# Side-chain substitutions in a minibinder against a gluconate 2-dehydrogenase subunit 3 family protein

The target was a gluconate 2-dehydrogenase subunit 3 family protein from unclassified Flavobacteriaceae.

Target sequence: MKRRKAIQTITLGVGGFGLLNYCKSSPKAYHILEEKNQKLVALLTEAILPAKSEEFPTPESRMEFILNQIGGNMSEEDFEGYKQGLDTFQGLVERTFLKPYEALDYDIQNYTIQRALGHPGELGYFMRKNRQWSLRHFMTSERYMTEYLNYEFIPNRYLGCVSA

Starting binder sequence: MEELKKLLEEAKERLKERERALAALEAAGDPDYEEEIFELKLMIPLLEHYIPYLKRQIAEAKEEMKNGGNN

Predicted structure:
């Protein structure tokens, strides 16, 4: 059944049938993050590293960037670990504070993120991916690249130290 | 104000419960509970941070009630 439209079709060979099957396996929605969870990730990644999109415009919004990373760059196993870490984080917050993360004051939100970043297992993996994607997205801004590169010949380890 | 005080007392009770649970699980030494131990070790510092935060919020709310008529 051809329920999905094949939007991205790249034809390089004269392989015939094999190229047609390519369209069935390439949608961004392959790894689907539920809308409520997208809102949570957006809040977390903004708290970790504000995008400041008016000052630092980027080709993609924060969530567009992250969803593309999830859909295009994660193995099934990594995505399942990320989702499990997300579920663990929500449960941790609700069992600890009896509130969802969204209802916590900023100070508590920030402290909870910091504790999760250092945690082993899937909880830490989830939060460190959110930090990594936040940093990588921010670094796609042309203004950051221009201003940073003009001042620094130093590796981007400074950004890691500042955000830890 | 009454909500903040309720949250504070509930957080104190949760901290005590989590500390007792952690002590019991560590004393038992059963590796099947390693994940529960890790979660408790995370919850306890979160509650230890939350409780002073709530005390400050209660104190600030008391000041606002005293100063509310001066605004």

Every structure and binding effect described here was computed rather than measured.

## The middle of binder helix 2

L46T underperformed the starting design, which served as the first reference, by a wide margin in silico. Binder L46 had nestled among target L92, T96, F97, Y111, T112 and R115, and with threonine no reliable complex was predicted. The shorter, more polar side chain probably could not fill this largely hydrophobic site.

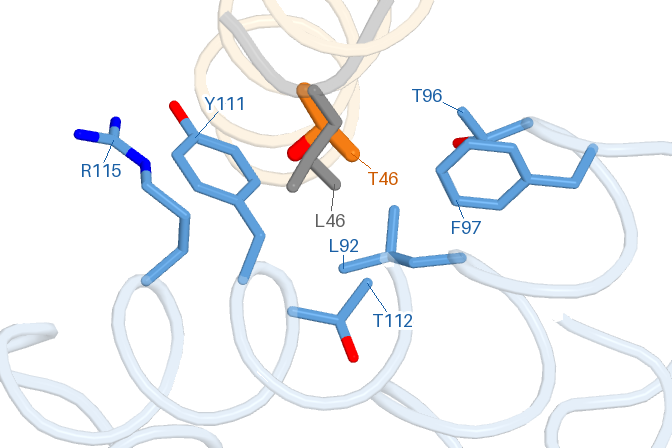
L46T among target L92, T96, F97, Y111, T112 and R115, with the old side chain gray, the new one orange and target residues blue. Each close-up shows one of several predicted models, with close polar atoms joined by dashes; the text goes by what most predictions agree on, which may be fewer bonds.

Y50F also underperformed in silico, though less severely. Phenylalanine lay against target F97 and I108 just as tyrosine had, so the contacts did not explain why removing the hydroxyl mattered.

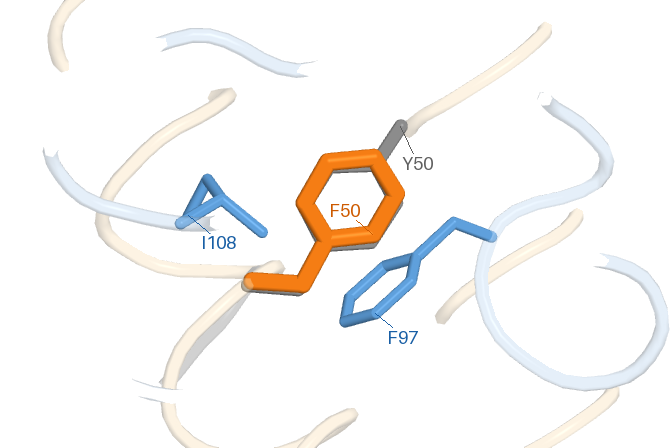
Y50F beside target F97 and I108, with the old binder overlaid on the new pose.

With M43D, the design underperformed the reference in silico. Methionine had touched target L92 and R95, whereas aspartate formed a salt bridge with R95 but no longer reached L92. The ion pair apparently did not repay the lost nonpolar contact.

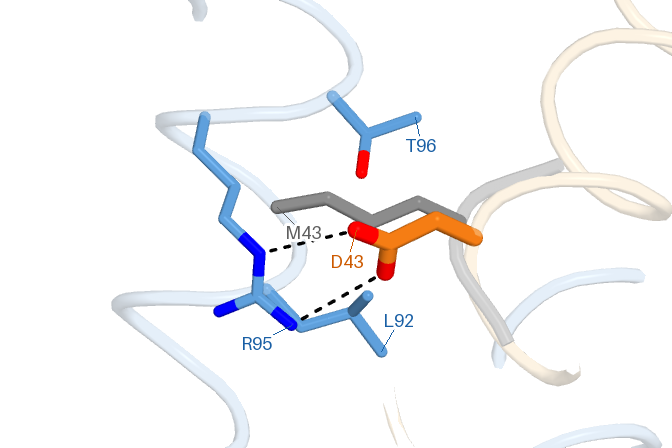
M43D near target L92, R95 and T96.

## Binder helix 1 and the face of helix 2

R14F underperformed in silico. Binder R14 had rested on target L98 and hydrogen-bonded to the backbone of T96. Phenylalanine kept only the L98 contact, and binder L42 lost touch with target R115. A rigid ring may suit this edge less well than a long, flexible, polar side chain.

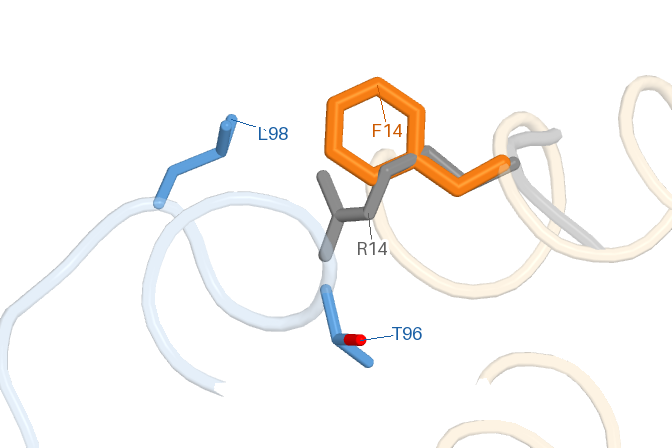
R14F beside target T96 and L98, with the old binder overlaid on the new pose.

R14Q+L46Y+L47I+Y53L greatly underperformed in silico and yielded no trustworthy binding mode. Besides altering R14 and L46, it replaced L47, which had touched target T96, and Y53, which had hydrogen-bonded to target D105 and lain along D107 and I108. Crowding by tyrosine at position 46 was plausible, but no single substitution could be blamed.

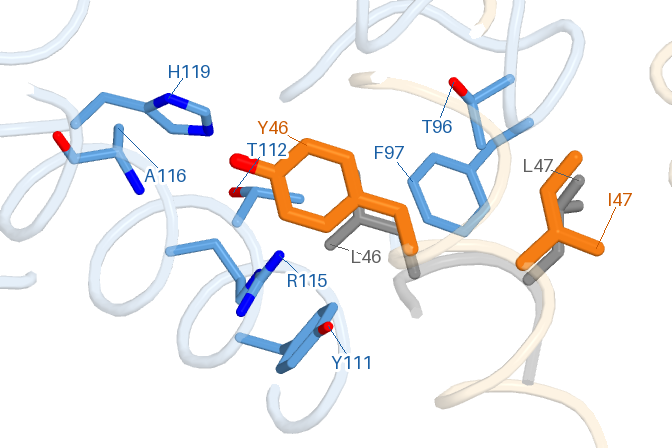
L46Y and L47I with target T96, F97, Y111, T112, R115, A116 and H119.

The design L7V+R14K+E39Y+L47F fell far short of the reference in silico, again without a dependable complex. Binder L7 had only grazed target K99, but R14 and L47 had both engaged T96, and E39 had formed a salt bridge with R95. The effects of disturbing these contacts could not be separated.

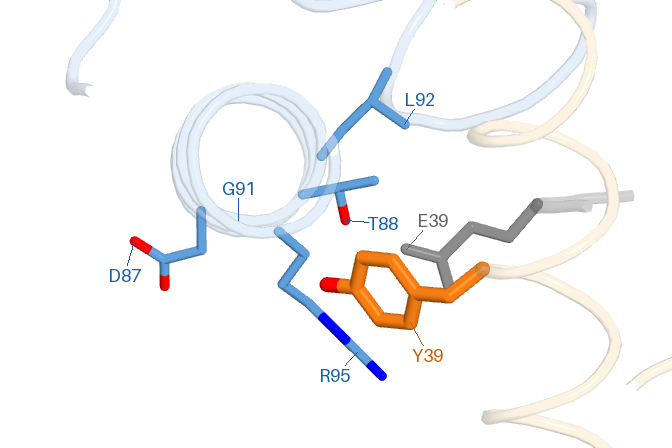
E39Y near target D87, T88, G91, L92 and R95.

E10D+R14Q+M43S+L47M underperformed heavily in silico, and its placement on the target was uncertain. Binder E10 had made only a marginal contact with target L98, while the other three residues had covered L92, R95, T96 and L98. Serine may have left a gap where M43 had been, although this design did not isolate that effect.

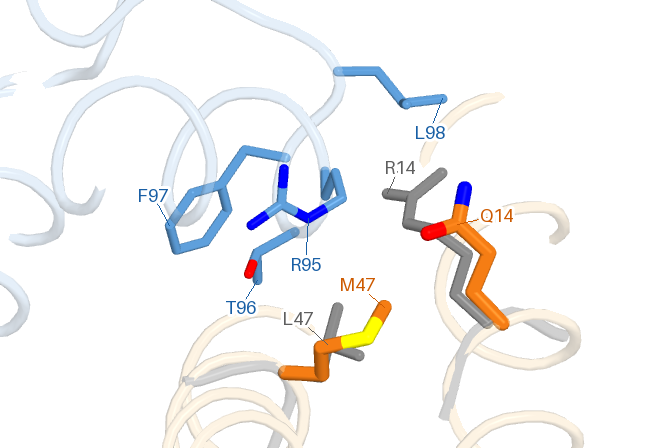
R14Q and L47M near target R95, T96, F97 and L98, with the variant overlaid on the earlier design's pose.

L7I+E10D+R14K+L42E roughly matched the reference in silico and was not retained. Binder I7 and D10 made no lasting target contact, and K14 stayed on target L98 without the hydrogen bond to T96. E42 kept leucine's contacts with target L92 and H119 and formed a salt bridge with R115, while binder E39 added packing against R95. Gains and losses may have cancelled, but the T96 hydrogen bond was evidently dispensable in this combination.

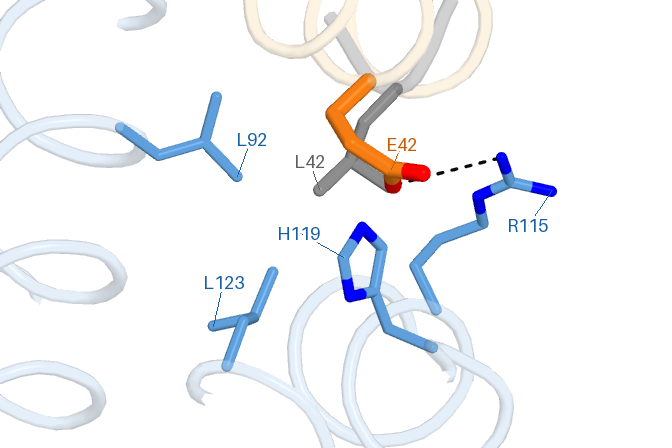
L42E among target L92, R115, H119 and L123.

For R14W, the result was marked underperformance in silico. Arginine's contacts with target T96 and L98 gave way to a model with no credible docked arrangement. Together with R14F, this suggested that the site accommodates aromatic bulk poorly.

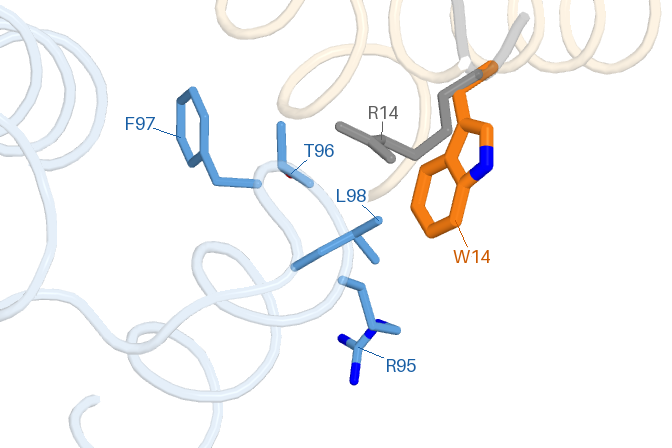
R14W near target R95, T96, F97 and L98.

## The surface around target L92

L46I underperformed sharply in silico. No reliable complex emerged, although isoleucine has the same size and much the same hydrophobicity as leucine. Like threonine, it branches at the β-carbon, so the site between target L92, F97 and Y111 probably selects for shape as well as nonpolar character.

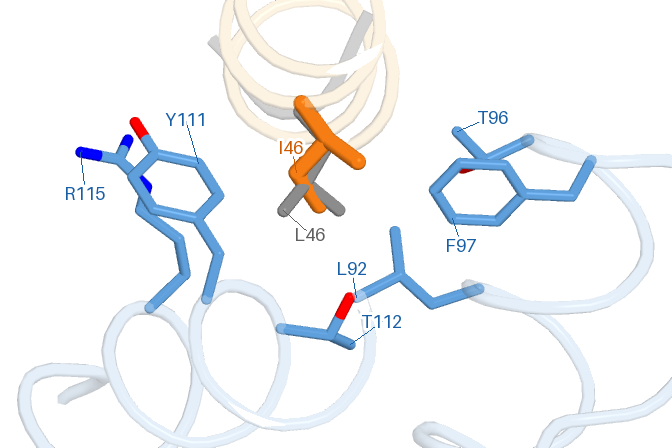
L46I among target L92, T96, F97, Y111, T112 and R115.

E39W outperformed the reference in silico and took its place. Glutamate's salt bridge with target R95 was exchanged for packing against T88, G91, L92 and R95. Nearby, binder F38 gained contact with target T88 and binder M43 with T96, while binder L42 traded R115 for L123. Covering the uncharged surface around L92 may have been worth more than an exposed ion pair.

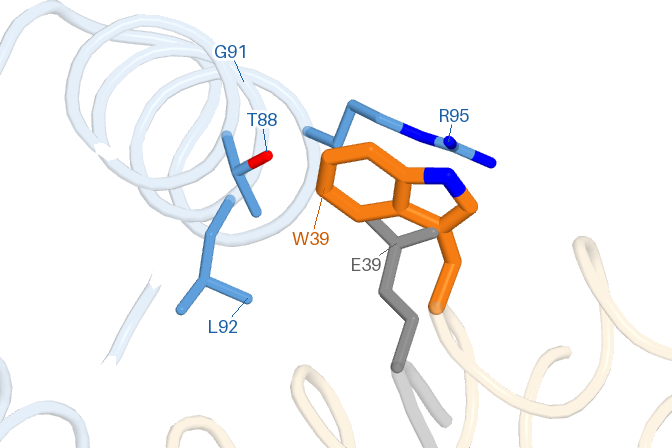
E39W against target T88, G91, L92 and R95.

Made on this W39 reference, L42F underperformed by a large margin in silico. Phenylalanine kept leucine's contacts with target L92, H119 and L123 and added R115 and A116. However, binder F38 lost target T88, and binder L46 lost L92. The larger ring may have wedged its neighbors away from the target, gaining local contacts at the expense of overall fit.

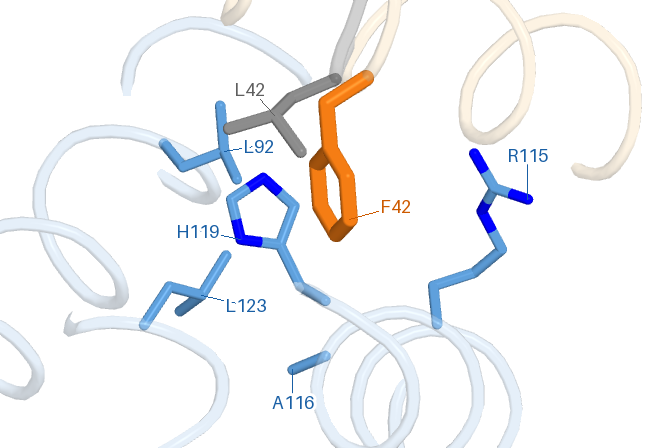
L42F among target L92, R115, A116, H119 and L123.

## The edge near target D105

Q57D strongly underperformed in silico. Binder Q57 had made no persistent target contact, but aspartate placed a negative charge close to target D105. Repulsion was the likely cause, suggesting that even a position outside the contact surface must respect the target's charge.

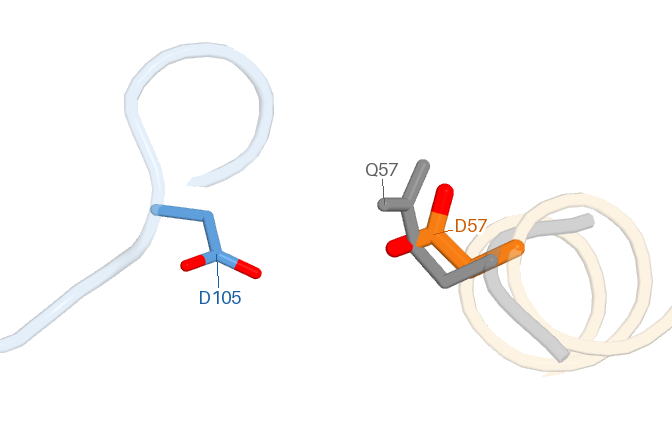
Q57D near target D105.

R14M+R18Y+L42K+Y53H likewise underperformed severely in silico, with no convincing bound structure. It replaced binder R14 and R18, which had hydrogen-bonded to the backbone of target T96 and R95, respectively. It also put a charge where L42 had met target L92, H119 and L123, and shortened the side chain facing D105, D107 and I108. Any of these could have contributed.

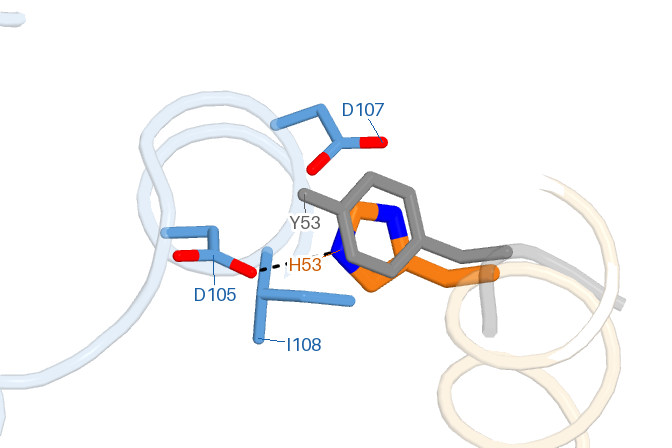
Y53H beside target D105, D107 and I108.

## The loop around target H119

W39N outperformed the tryptophan design in silico and became the reference. Asparagine gave up target T88, G91 and R95, kept L92 and formed a hydrogen bond to H119. Binder F38 shifted from target T88 to P120, and binder L42 regained R115. Meanwhile, binder M43 lost target T96, binder L46 lost L92, and binder R18 came near the similarly charged R95. Bulk was therefore not required at position 39. Both tryptophan and asparagine touched L92, and the added hydrogen bond may have seated the helix better against the loop.

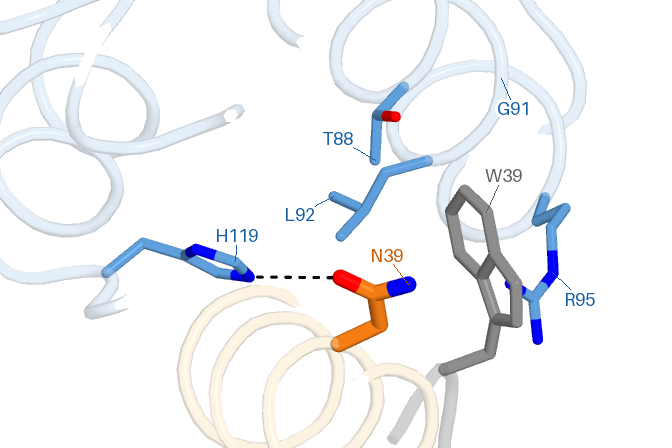
W39N with target T88, G91, L92, R95 and H119.

R18K+L25K+F38Q+E64R outperformed the N39 reference in silico, and all four substitutions were kept. Binder K18 lost arginine's hydrogen bond to the backbone of target R95 and remained near its positive charge. Q38 retained phenylalanine's contact with target P120 but not H119, and binder R14 added packing on T96. Positions 25 and 64 had no stable target contact before or after. The contacts offered no clear explanation, and no one substitution could be credited.

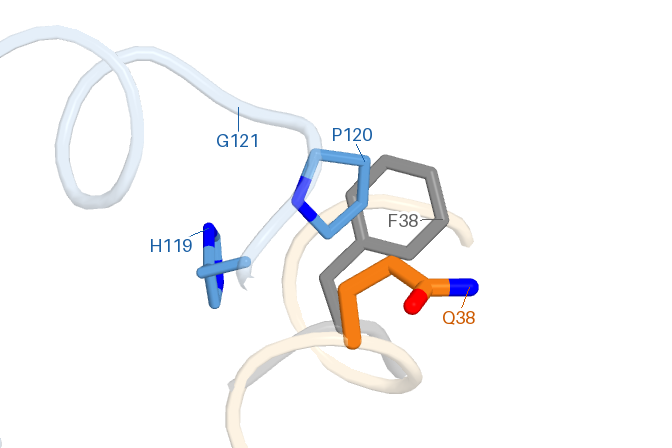
F38Q beside target H119, P120 and G121.

## The complete interface

That last design was the best overall. It far outperformed the starting design in silico, with a confidently predicted interface, and carried R18K+L25K+F38Q+E39N+E64R.

Final binder sequence: MEELKKLLEEAKERLKEKERALAAKEAAGDPDYEEEIQNLKLMIPLLEHYIPYLKRQIAEAKERMKNGGNN

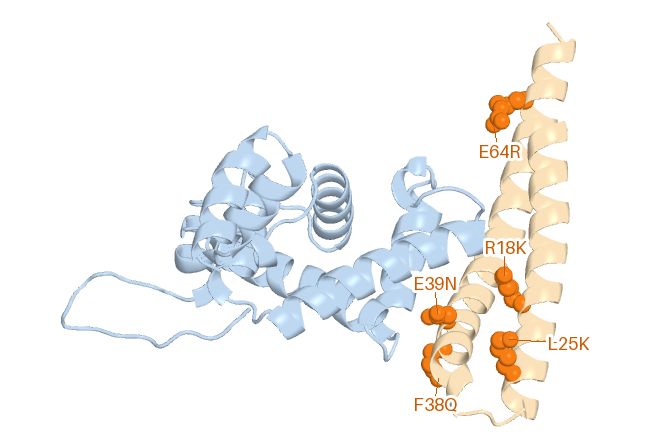
The final complex, with the target pale blue, the binder pale orange and side chains that differ from the start as orange spheres.

The predictions favored a closely fitted nonpolar core on binder helix 2. Leucine was preferred at position 46, against target T96, F97, Y111, T112 and R115, with methionine at 43 over L92 and R95 and tyrosine at 50 over F97 and I108. Leucine also suited position 42, between target L92, H119 and L123, although glutamate was tolerated there in one combination.

Around this core, the models favored polar side chains with nearby partners: binder N39 with target H119, and a long, flexible basic residue at 14 beside target T96 and L98. The final model also had hydrogen bonds from binder H49 to target D107 and from binder Y53 to D105, and a salt bridge between binder E36 and target R95, none of which was tested alone.

The predictions disfavored β-branched residues at 46, aromatic rings at 14, phenylalanine at 42 or 50, and aspartate at 43 or 57, the latter close to target D105. Overall, they favored matching the target's shape and charge over simply adding contacts.